The target was a cold shock domain-containing protein from a Chloroflexota bacterium, possibly just one domain of it.

Target sequence: MAQGTISKLTDRGFGFIKQEDGTELFFHRSQVDGDAFDSLTQGQSVTYEKGMGQRSGKEEAQKVSPS

Starting nanobody, numbered sequentially along the chain: QVQLQESGGGLVQAGGSLTLSCAVSGLTSYDDVIGWFRQAPGKEREFVAAINLDSGSTYYTDSVKGRFTISRDNAKNTVFLQMNSLKPEDTAVYYCAAELAAEYGNPRRPSDYDYWGQGTQVTVSS

A model of the two together, with the target as the first chain:
Amino acid sequence: MAQGTISKLTDRGFGFIKQEDGTELFFHRSQVDGDAFDSLTQGQSVTYEKGMGQRSGKEEAQKVSPS
Amino acid sequence: QVQLQESGGGLVQAGGSLTLSCAVSGLTSYDDVIGWFRQAPGKEREFVAAINLDSGSTYYTDSVKGRFTISRDNAKNTVFLQMNSLKPEDTAVYYCAAELAAEYGNPRRPSDYDYWGQGTQVTVSS
């Protein structure tokens, strides 16, 4: 379980998390626990897991949850 | 925050050339596309050209193919639109825009672009 902050949110159902190393990690709304994407805000602290996106084939954030 | 600033617009005679620049900051380096759109008075904003900053793939609307070339610098901080063989119908305000996470969008669709520049006027006189 990693910790970071939301750096970007889009109206197209995805966002980015600024990780502790300063890099940004993509997440899709389907990876937000409790179907709670619309309640997230920029700057909010979250926990997440790193995983491979099946659609993208790239590392993405999964199991994103407010912390 | 993603920011986009266009430059290079101006007045040019038909058959002439211009190069537009789009200075970009704040991108995520996650499959981003930079596109150029244009809007003539009384018309809707239309797609011109786009480049995917990861893959280098380029896209053009049919009316500019062979005349316009989209490119980027090595650091991916600036995107260029080289416009050759300009025609009066190319007269418009040109906007650069950024589409984050291109696998979730269409580079030709303005509604899939998340950030927009202020625009630069290109006027082609006959």

All structures and changes in binding described here came from computation, not measurement.

The first trial introduced Tyr30Trp and Glu99Asp, and the complex was predicted to form more readily. In the binder's CDR1, Tyr30 had rested against target Phe16, Phe26 and Lys58 and hydrogen-bonded to Glu60. The larger tryptophan lost that bond but kept the packing, extended it to Ser56 and Glu60, and hydrogen-bonded to Lys58 through its own backbone and to the main chain of Glu59. In CDR3, Glu99 had only grazed target Arg12, whereas the shorter Asp99 formed a salt bridge with it. Binder Leu100 shifted from target Arg12 and Phe14 toward Lys8. Either mutation could have helped, and both passed into the incumbent, the best design so far.

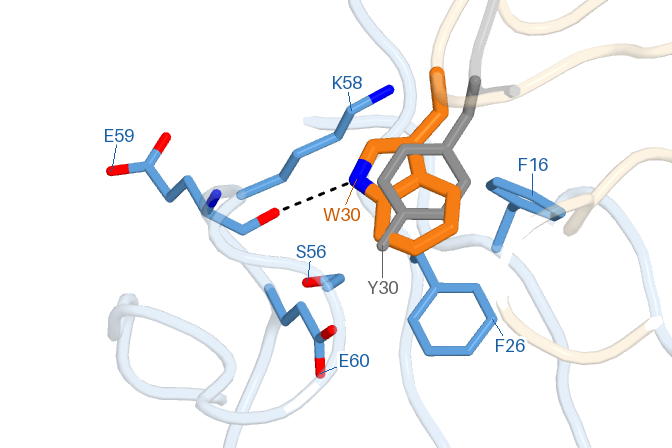
Tyr30Trp, with the old side chain in gray, the new one in orange, and target Phe16, Phe26, Ser56, Lys58, Glu59 and Glu60 in blue. Only one of the repeated predictions is pictured each time, with dashes for its possible hydrogen bonds; the text counts only contacts that most of the models share.

Applied to the incumbent, Thr28Asn, Glu103Ala and Tyr113Arg favored binding in the prediction. Asn28 in CDR1 retained the threonine's contacts with target Lys8, Phe16 and Glu24, and added a hydrogen bond to Glu24. Ala103 in CDR3 gave up packing against target Arg55 but kept the backbone hydrogen bond to it and still touched Ser56. It also removed a carboxylate that had lain near target Glu60 in the starting design, perhaps easing repulsion. Position 113 made no lasting contact before or after. All three were carried forward.

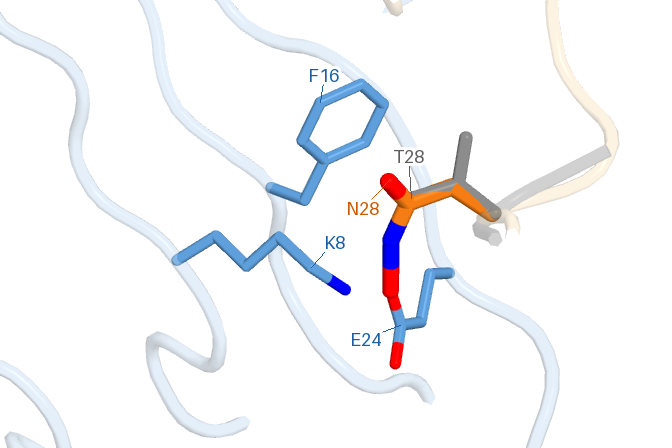
Thr28Asn with target Lys8, Phe16 and Glu24.

The variant carrying Asn28Phe, Asp99Glu and Asp112Gln behaved in the model as a badly compromised binder and was dropped. It could not be placed reliably on the target, so only the old contacts offered clues. A phenyl ring could not reproduce Asn28's hydrogen bond to target Glu24, and Glu99 restored the side chain that had earlier failed to pair with Arg12. Gln112 removed a negative charge from a CDR3 residue whose backbone bonded to that same arginine.

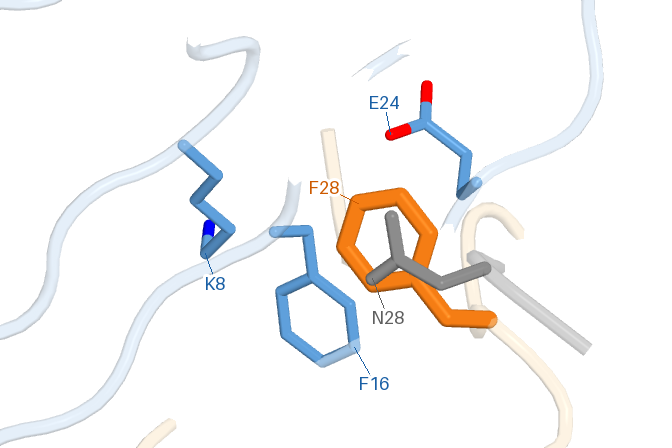
Asn28Phe with target Lys8, Phe16 and Glu24.

With Gly26Tyr and Asp32Asn, both in CDR1, the binder likely ranked above the incumbent in predicted binding. The contacts did not explain this. Binder position 26 only brushed target Lys8 as either residue, position 32 had no consistent partner, and Asn28 lost its packing against Lys8. An effect on loop shape or overall charge was conceivable. Both mutations joined the incumbent.

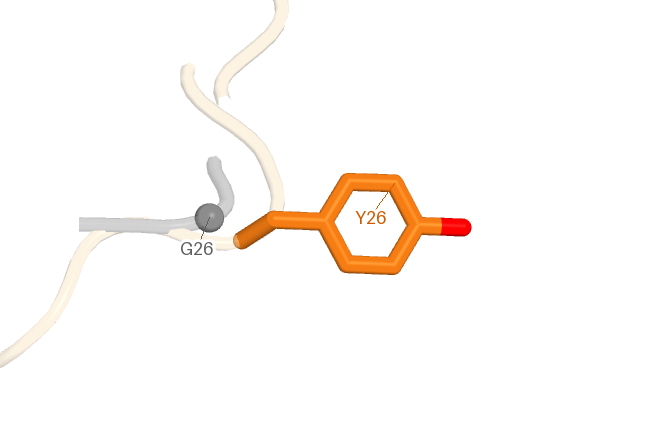
Gly26Tyr, with no target residue near enough to be drawn.

Predicted binding after Asn28His and Gly105Glu was much weaker, and the incumbent stood. No dependable structure emerged. Asn28 had fitted against target Phe16 and Glu24, and although histidine can donate a hydrogen bond, its ring may not have matched the amide's geometry. Gly105 in CDR3 had hardly touched target Arg12, but glycine permits backbone angles that other residues resist, so replacing it could have strained the loop.

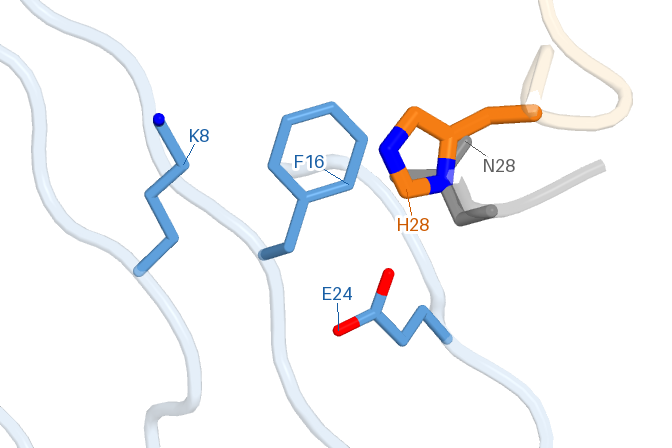
Asn28His with target Lys8, Phe16 and Glu24.

As for Leu100Phe and Tyr104Glu, the binder ended up binding far worse in the model, and neither was kept. Its position on the target was uncertain. In the incumbent's CDR3, Leu100 lay against target Lys8 and Phe16, while Tyr104 packed against Phe26, His28 and Arg55 and hydrogen-bonded to Glu60. Glutamate removed that aromatic surface and would have brought a like charge toward Glu60. Phenylalanine may also have been too bulky for the leucine's place.

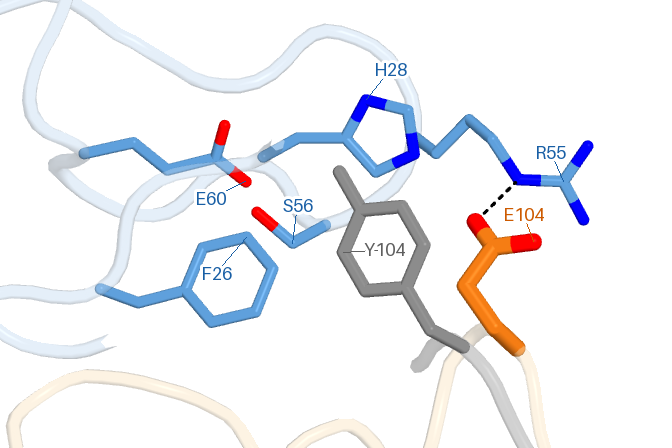
Tyr104Glu with target Phe26, His28, Arg55, Ser56 and Glu60.

When the binder underwent Gly105Arg and Ser111Leu in CDR3, the complex was predicted to form much less readily, and the pair was discarded. Arg105 only skimmed target Arg12 and Arg55, both of like charge, and Leu111 lost the serine's faint contact with Arg12. Binder Tyr104 gained packing against target Glu60, but Asp112 lost its backbone bond to Arg12 and Asp31 its packing against Lys58. Charge repulsion or the loss of a flexible glycine might have unsettled the loop.

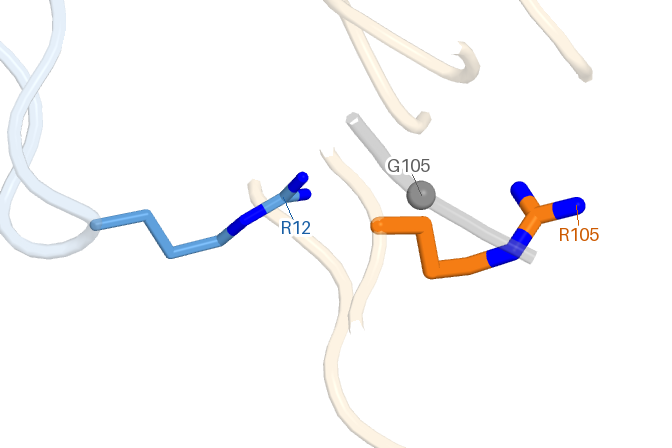
Gly105Arg with target Arg12.

Introduced into the incumbent, Asp31Thr and Ala101Gly strongly disfavored binding in the calculation and were set aside. The model gave no trustworthy arrangement. Asp31 in CDR1 had packed against target Lys58 and formed a salt bridge with it, which neutral threonine could not do. Ala101 in CDR3 had sat against target Phe14 and Phe26. Glycine took away its methyl group, plausibly leaving a gap over those rings and loosening the backbone.

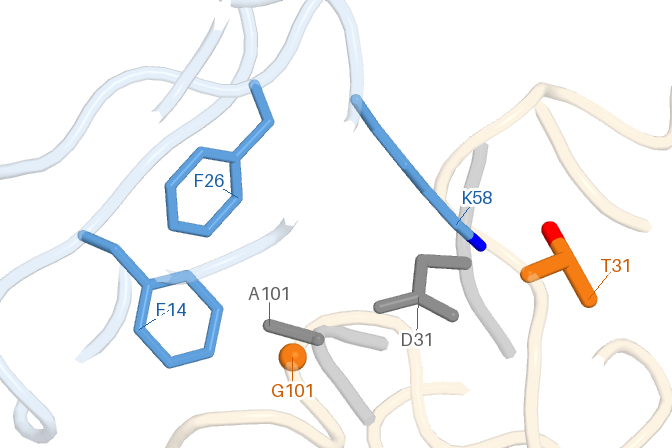
Ala101Gly and Asp31Thr with target Phe14, Phe26 and Lys58.

The Asp31Tyr and Tyr104Gln variant was modelled as a severely impaired binder and went no further. It had no well-defined binding mode. Tyr31 again removed the charge facing target Lys58. Gln104 could in principle have hydrogen-bonded to target Glu60, but it lacked the broad ring that had lain against Phe26, His28 and Arg55. Either loss might have been enough.

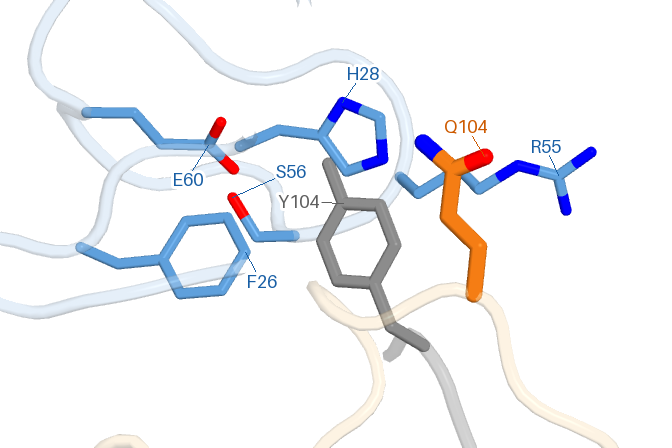
Tyr104Gln with target Phe26, His28, Arg55, Ser56 and Glu60.

With Leu100Tyr and Asp112Leu, the binder's expected affinity fell far below the incumbent's, so neither was adopted. The complex could not be modelled with confidence. Tyrosine, like phenylalanine before it, put a rigid ring where leucine had fitted against target Lys8 and Phe16. Asp112 had both packed against target Arg12 and bonded to it through the backbone, and leucine offered that arginine no complementary charge.

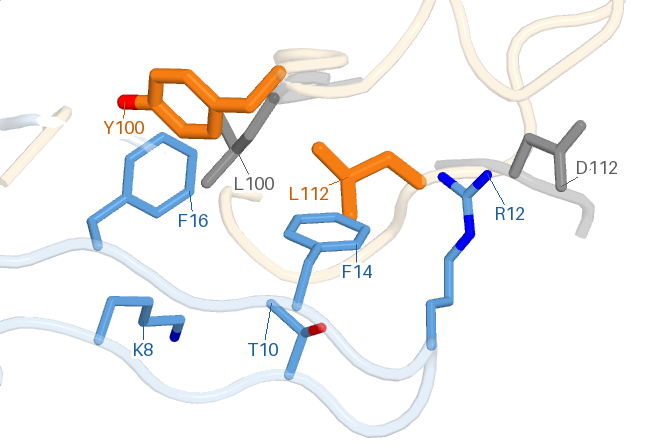
Leu100Tyr and Asp112Leu with target Lys8, Thr10, Arg12, Phe14 and Phe16.

Binding after Tyr26Trp and Asp112Arg was computed to be far weaker, leaving the incumbent unchanged. Again the placement was unreliable. Binder Tyr26 had made only glancing contact with target Lys8, so there was little direct interaction for tryptophan to disturb. Arg112 reversed the charge beside target Arg12 and seemed the likelier cause, although the two were not tested apart.

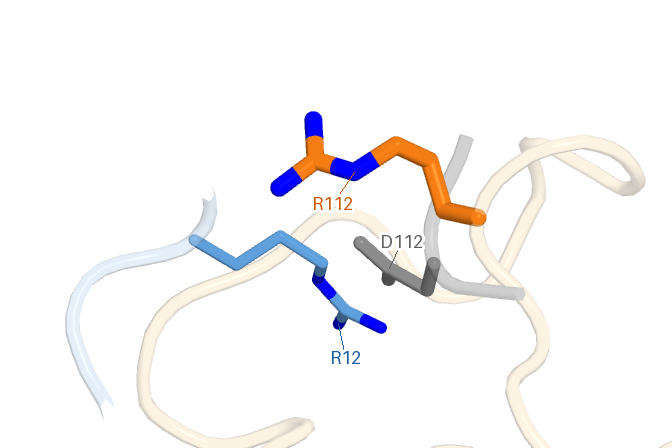
Asp112Arg with target Arg12.

As for Asp54Asn, Tyr104Met and Ser111Gln, the binder was predicted to bind much worse, and all three were rejected. In CDR2, Asp54 had formed a salt bridge with target Lys58, while neutral Asn54 found no stable partner. Binder Asp31 lost its bridge to that lysine too. Met104 still packed against target Phe26 and Arg55 but lacked the tyrosine's contact with His28 and its hydrogen bond to Glu60, and neighboring Ala103 lost its backbone bond to Arg55. Gln111, like the serine, scarcely reached target Arg12. Both the charge pairing and the ring's fit appeared to have suffered.

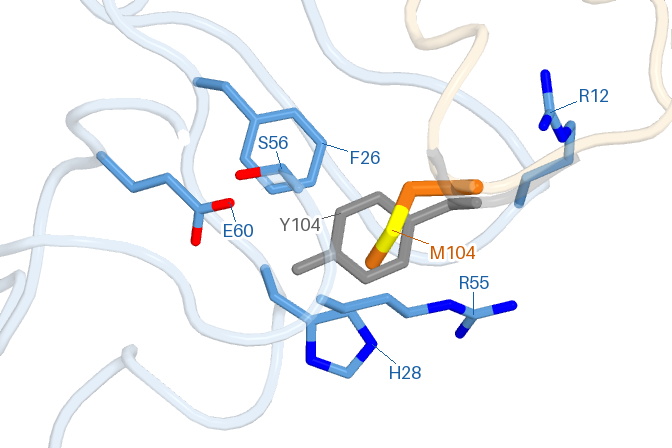
Tyr104Met with target Arg12, Phe26, His28, Arg55, Ser56 and Glu60.

Once the binder carried Asp54Ile and Asp112Tyr, its complex was expected to form far less readily, and the variant was abandoned. No credible docking was obtained. Isoleucine could not replace Asp54's salt bridge with target Lys58, and tyrosine put a large neutral ring where Asp112 had met Arg12. Each of these basic target residues thus lost an acidic neighbor, which may have accounted for the result.

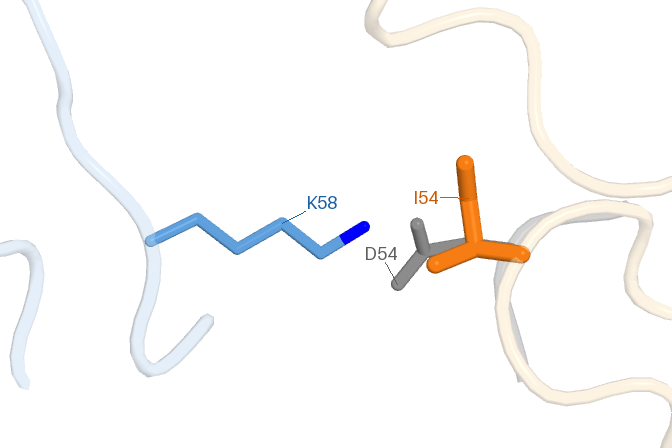
Asp54Ile with target Lys58, the variant laid onto the earlier design's pose.

Added to the incumbent, Ala101Leu and Tyr104His heavily disfavored predicted binding and were not retained. The variant's orientation remained unresolved. Leucine demanded more room than alanine had occupied against target Phe14 and Phe26, and taken with the glycine variant, this suggested a space suited to a methyl group. His104 remained aromatic, but its shorter side chain may not have spanned the distance from target Phe26 and His28 to Glu60.

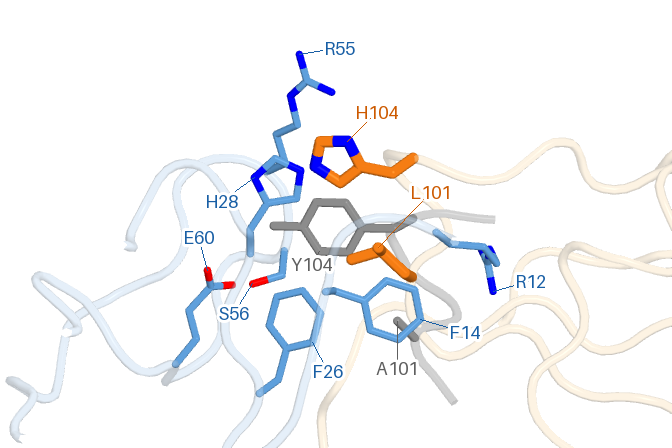
Tyr104His and Ala101Leu with target Arg12, Phe14, Phe26, His28, Arg55, Ser56 and Glu60.

The variant with Asp112Asn and Tyr115Asn, both in CDR3, behaved as a much poorer binder in the prediction and was passed over. Asn112 kept the backbone hydrogen bond to target Arg12 but no longer packed against it, and position 115 only grazed target Lys8 as either residue. These small contact changes hardly explained so large a drop. The missing negative charge, common to every replacement of Asp112, may have mattered, or Tyr115 may have supported the loop.

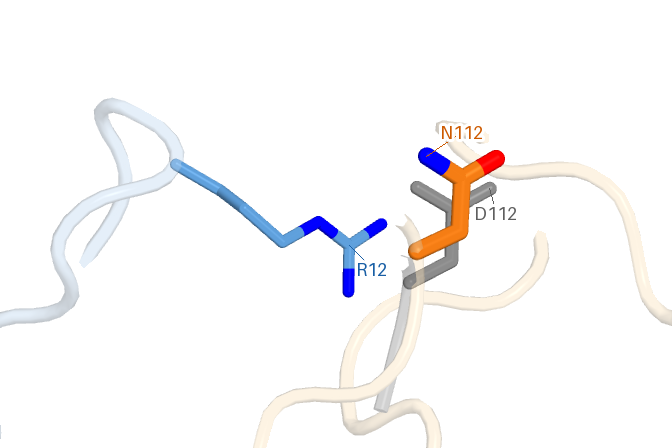
Asp112Asn with target Arg12.

With Ala101Phe and Asp114Leu, the binder ranked well below the incumbent in modelled binding, and both were discarded. No convincing complex was found. Phenylalanine might seem a natural partner for target Phe14 and Phe26, but it probably crowded the space that alanine filled. Asp114 in CDR3 had packed against target Arg12 and formed a salt bridge with it, an interaction unavailable to leucine.

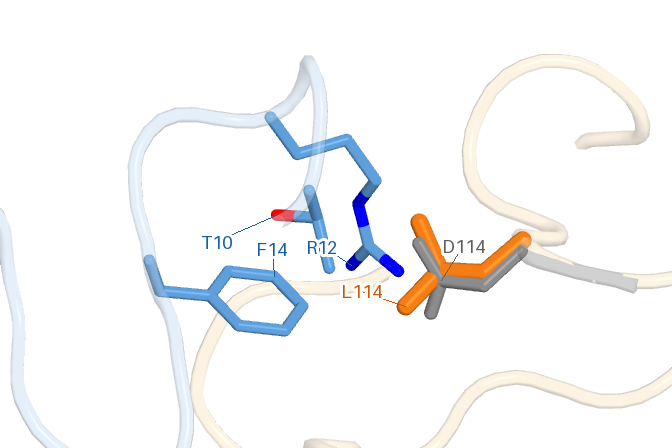
Asp114Leu with target Thr10, Arg12 and Phe14, the variant laid onto the earlier design's pose.

Modelled binding after Asn28Ile and Asp31Glu was greatly weakened, and the incumbent remained. Ile28 preserved the packing against target Phe16 and Glu24 but lost the hydrogen bond to Glu24. Glu31 still touched target Lys58, yet formed no salt bridge despite keeping the charge. Between them, binder Trp30 lost its backbone bond to Lys58, and a new hydrogen bond from binder Tyr115 to target Lys8 did not compensate. CDR1 seemed to depend on precisely placed polar groups.

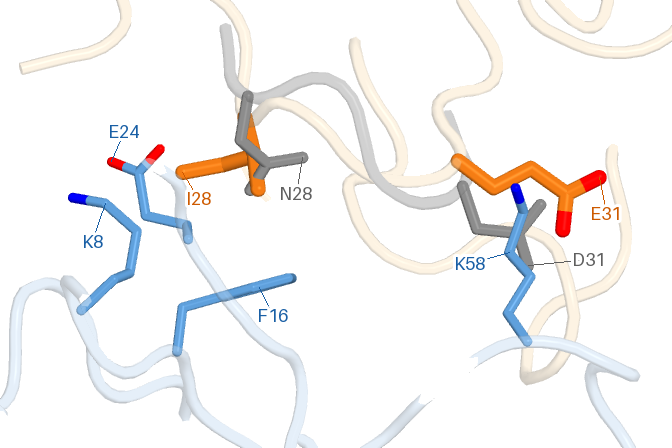
Asn28Ile and Asp31Glu with target Lys8, Phe16, Glu24 and Lys58.

As for Tyr104Leu and Tyr115Gly, the binder came out binding far worse by computation, and neither was taken up. Its placement was too uncertain to interpret. Leucine was hydrophobic, but had neither the flat ring that met target Phe26, His28 and Arg55 nor a hydroxyl for Glu60. Tyr115 had been marginal at target Lys8, so any harm from glycine there was probably indirect.

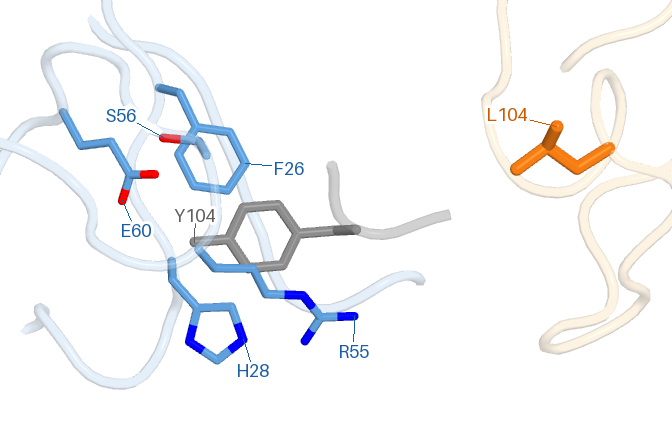
Tyr104Leu with target Phe26, His28, Arg55, Ser56 and Glu60, the variant laid onto the earlier design's pose.

When the binder underwent Asp99Glu and Tyr104Asp, the predicted complex formed much less readily, and the incumbent was kept. The model settled on no reliable geometry. Lengthening residue 99 again put its salt bridge with target Arg12 at risk, while Asp104 traded the ring for a short acid that would have faced target Glu60.

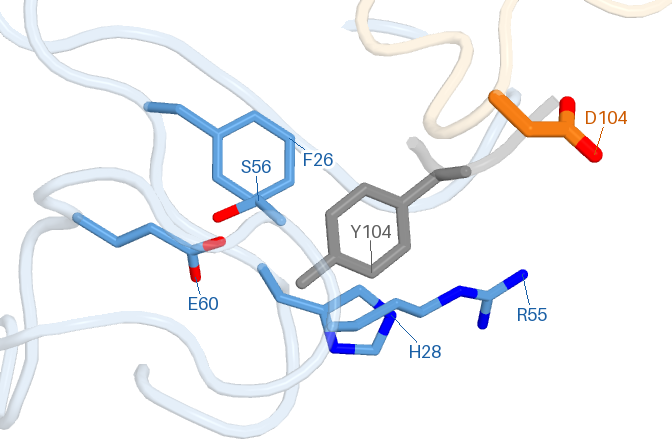
Tyr104Asp with target Phe26, His28, Arg55, Ser56 and Glu60, the variant laid onto the earlier design's pose.

The best design overall came from the fourth trial and combined Gly26Tyr, Thr28Asn, Tyr30Trp, Asp32Asn, Glu99Asp, Glu103Ala and Tyr113Arg. It was predicted to bind far better than the starting nanobody, with moderate confidence in its interface.

Final sequence: QVQLQESGGGLVQAGGSLTLSCAVSYLNSWDNVIGWFRQAPGKEREFVAAINLDSGSTYYTDSVKGRFTISRDNAKNTVFLQMNSLKPEDTAVYYCAADLAAAYGNPRRPSDRDYWGQGTQVTVSS

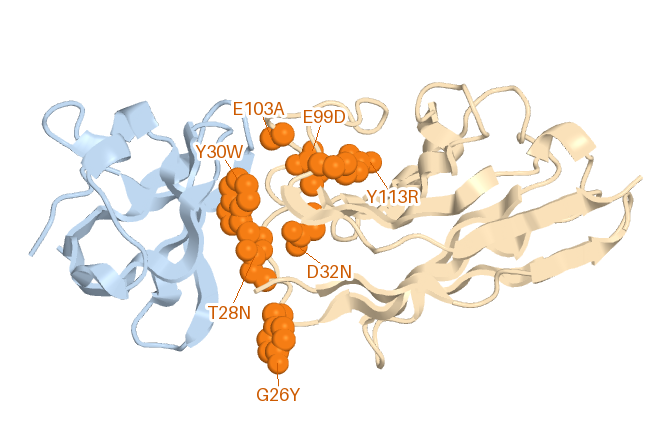
The whole final complex, with the target in pale blue, the binder in pale orange and side chains that differ from the start as orange spheres.

Because mutations always came in groups, the preference at any one position remained an inference. The predictions favored covering the target's exposed aromatic strands with side chains of well-matched size. Binder Trp30 lay over Phe16 and Phe26, Leu100 against Lys8 and Phe16, and the small Ala101 against Phe14 and Phe26. Tyr104 supplied a ring for Phe26, His28 and Arg55 and a hydroxyl for Glu60.

Around that core, they favored short acids beside the target's basic residues, with binder Asp31 and Asp54 at Lys58, and Asp99, Asp112 and Asp114 at Arg12. They also favored a small amide at binder position 28 for target Glu24, and a small neutral residue at 103 beside Arg55 and Ser56. The changes to avoid, on these predictions, were neutralizing or reversing those acids, lengthening Asp31 or Asp99, putting rings at 100, resizing Ala101, replacing Tyr104, placing bulkier residues at 28, and giving Gly105 a charged side chain.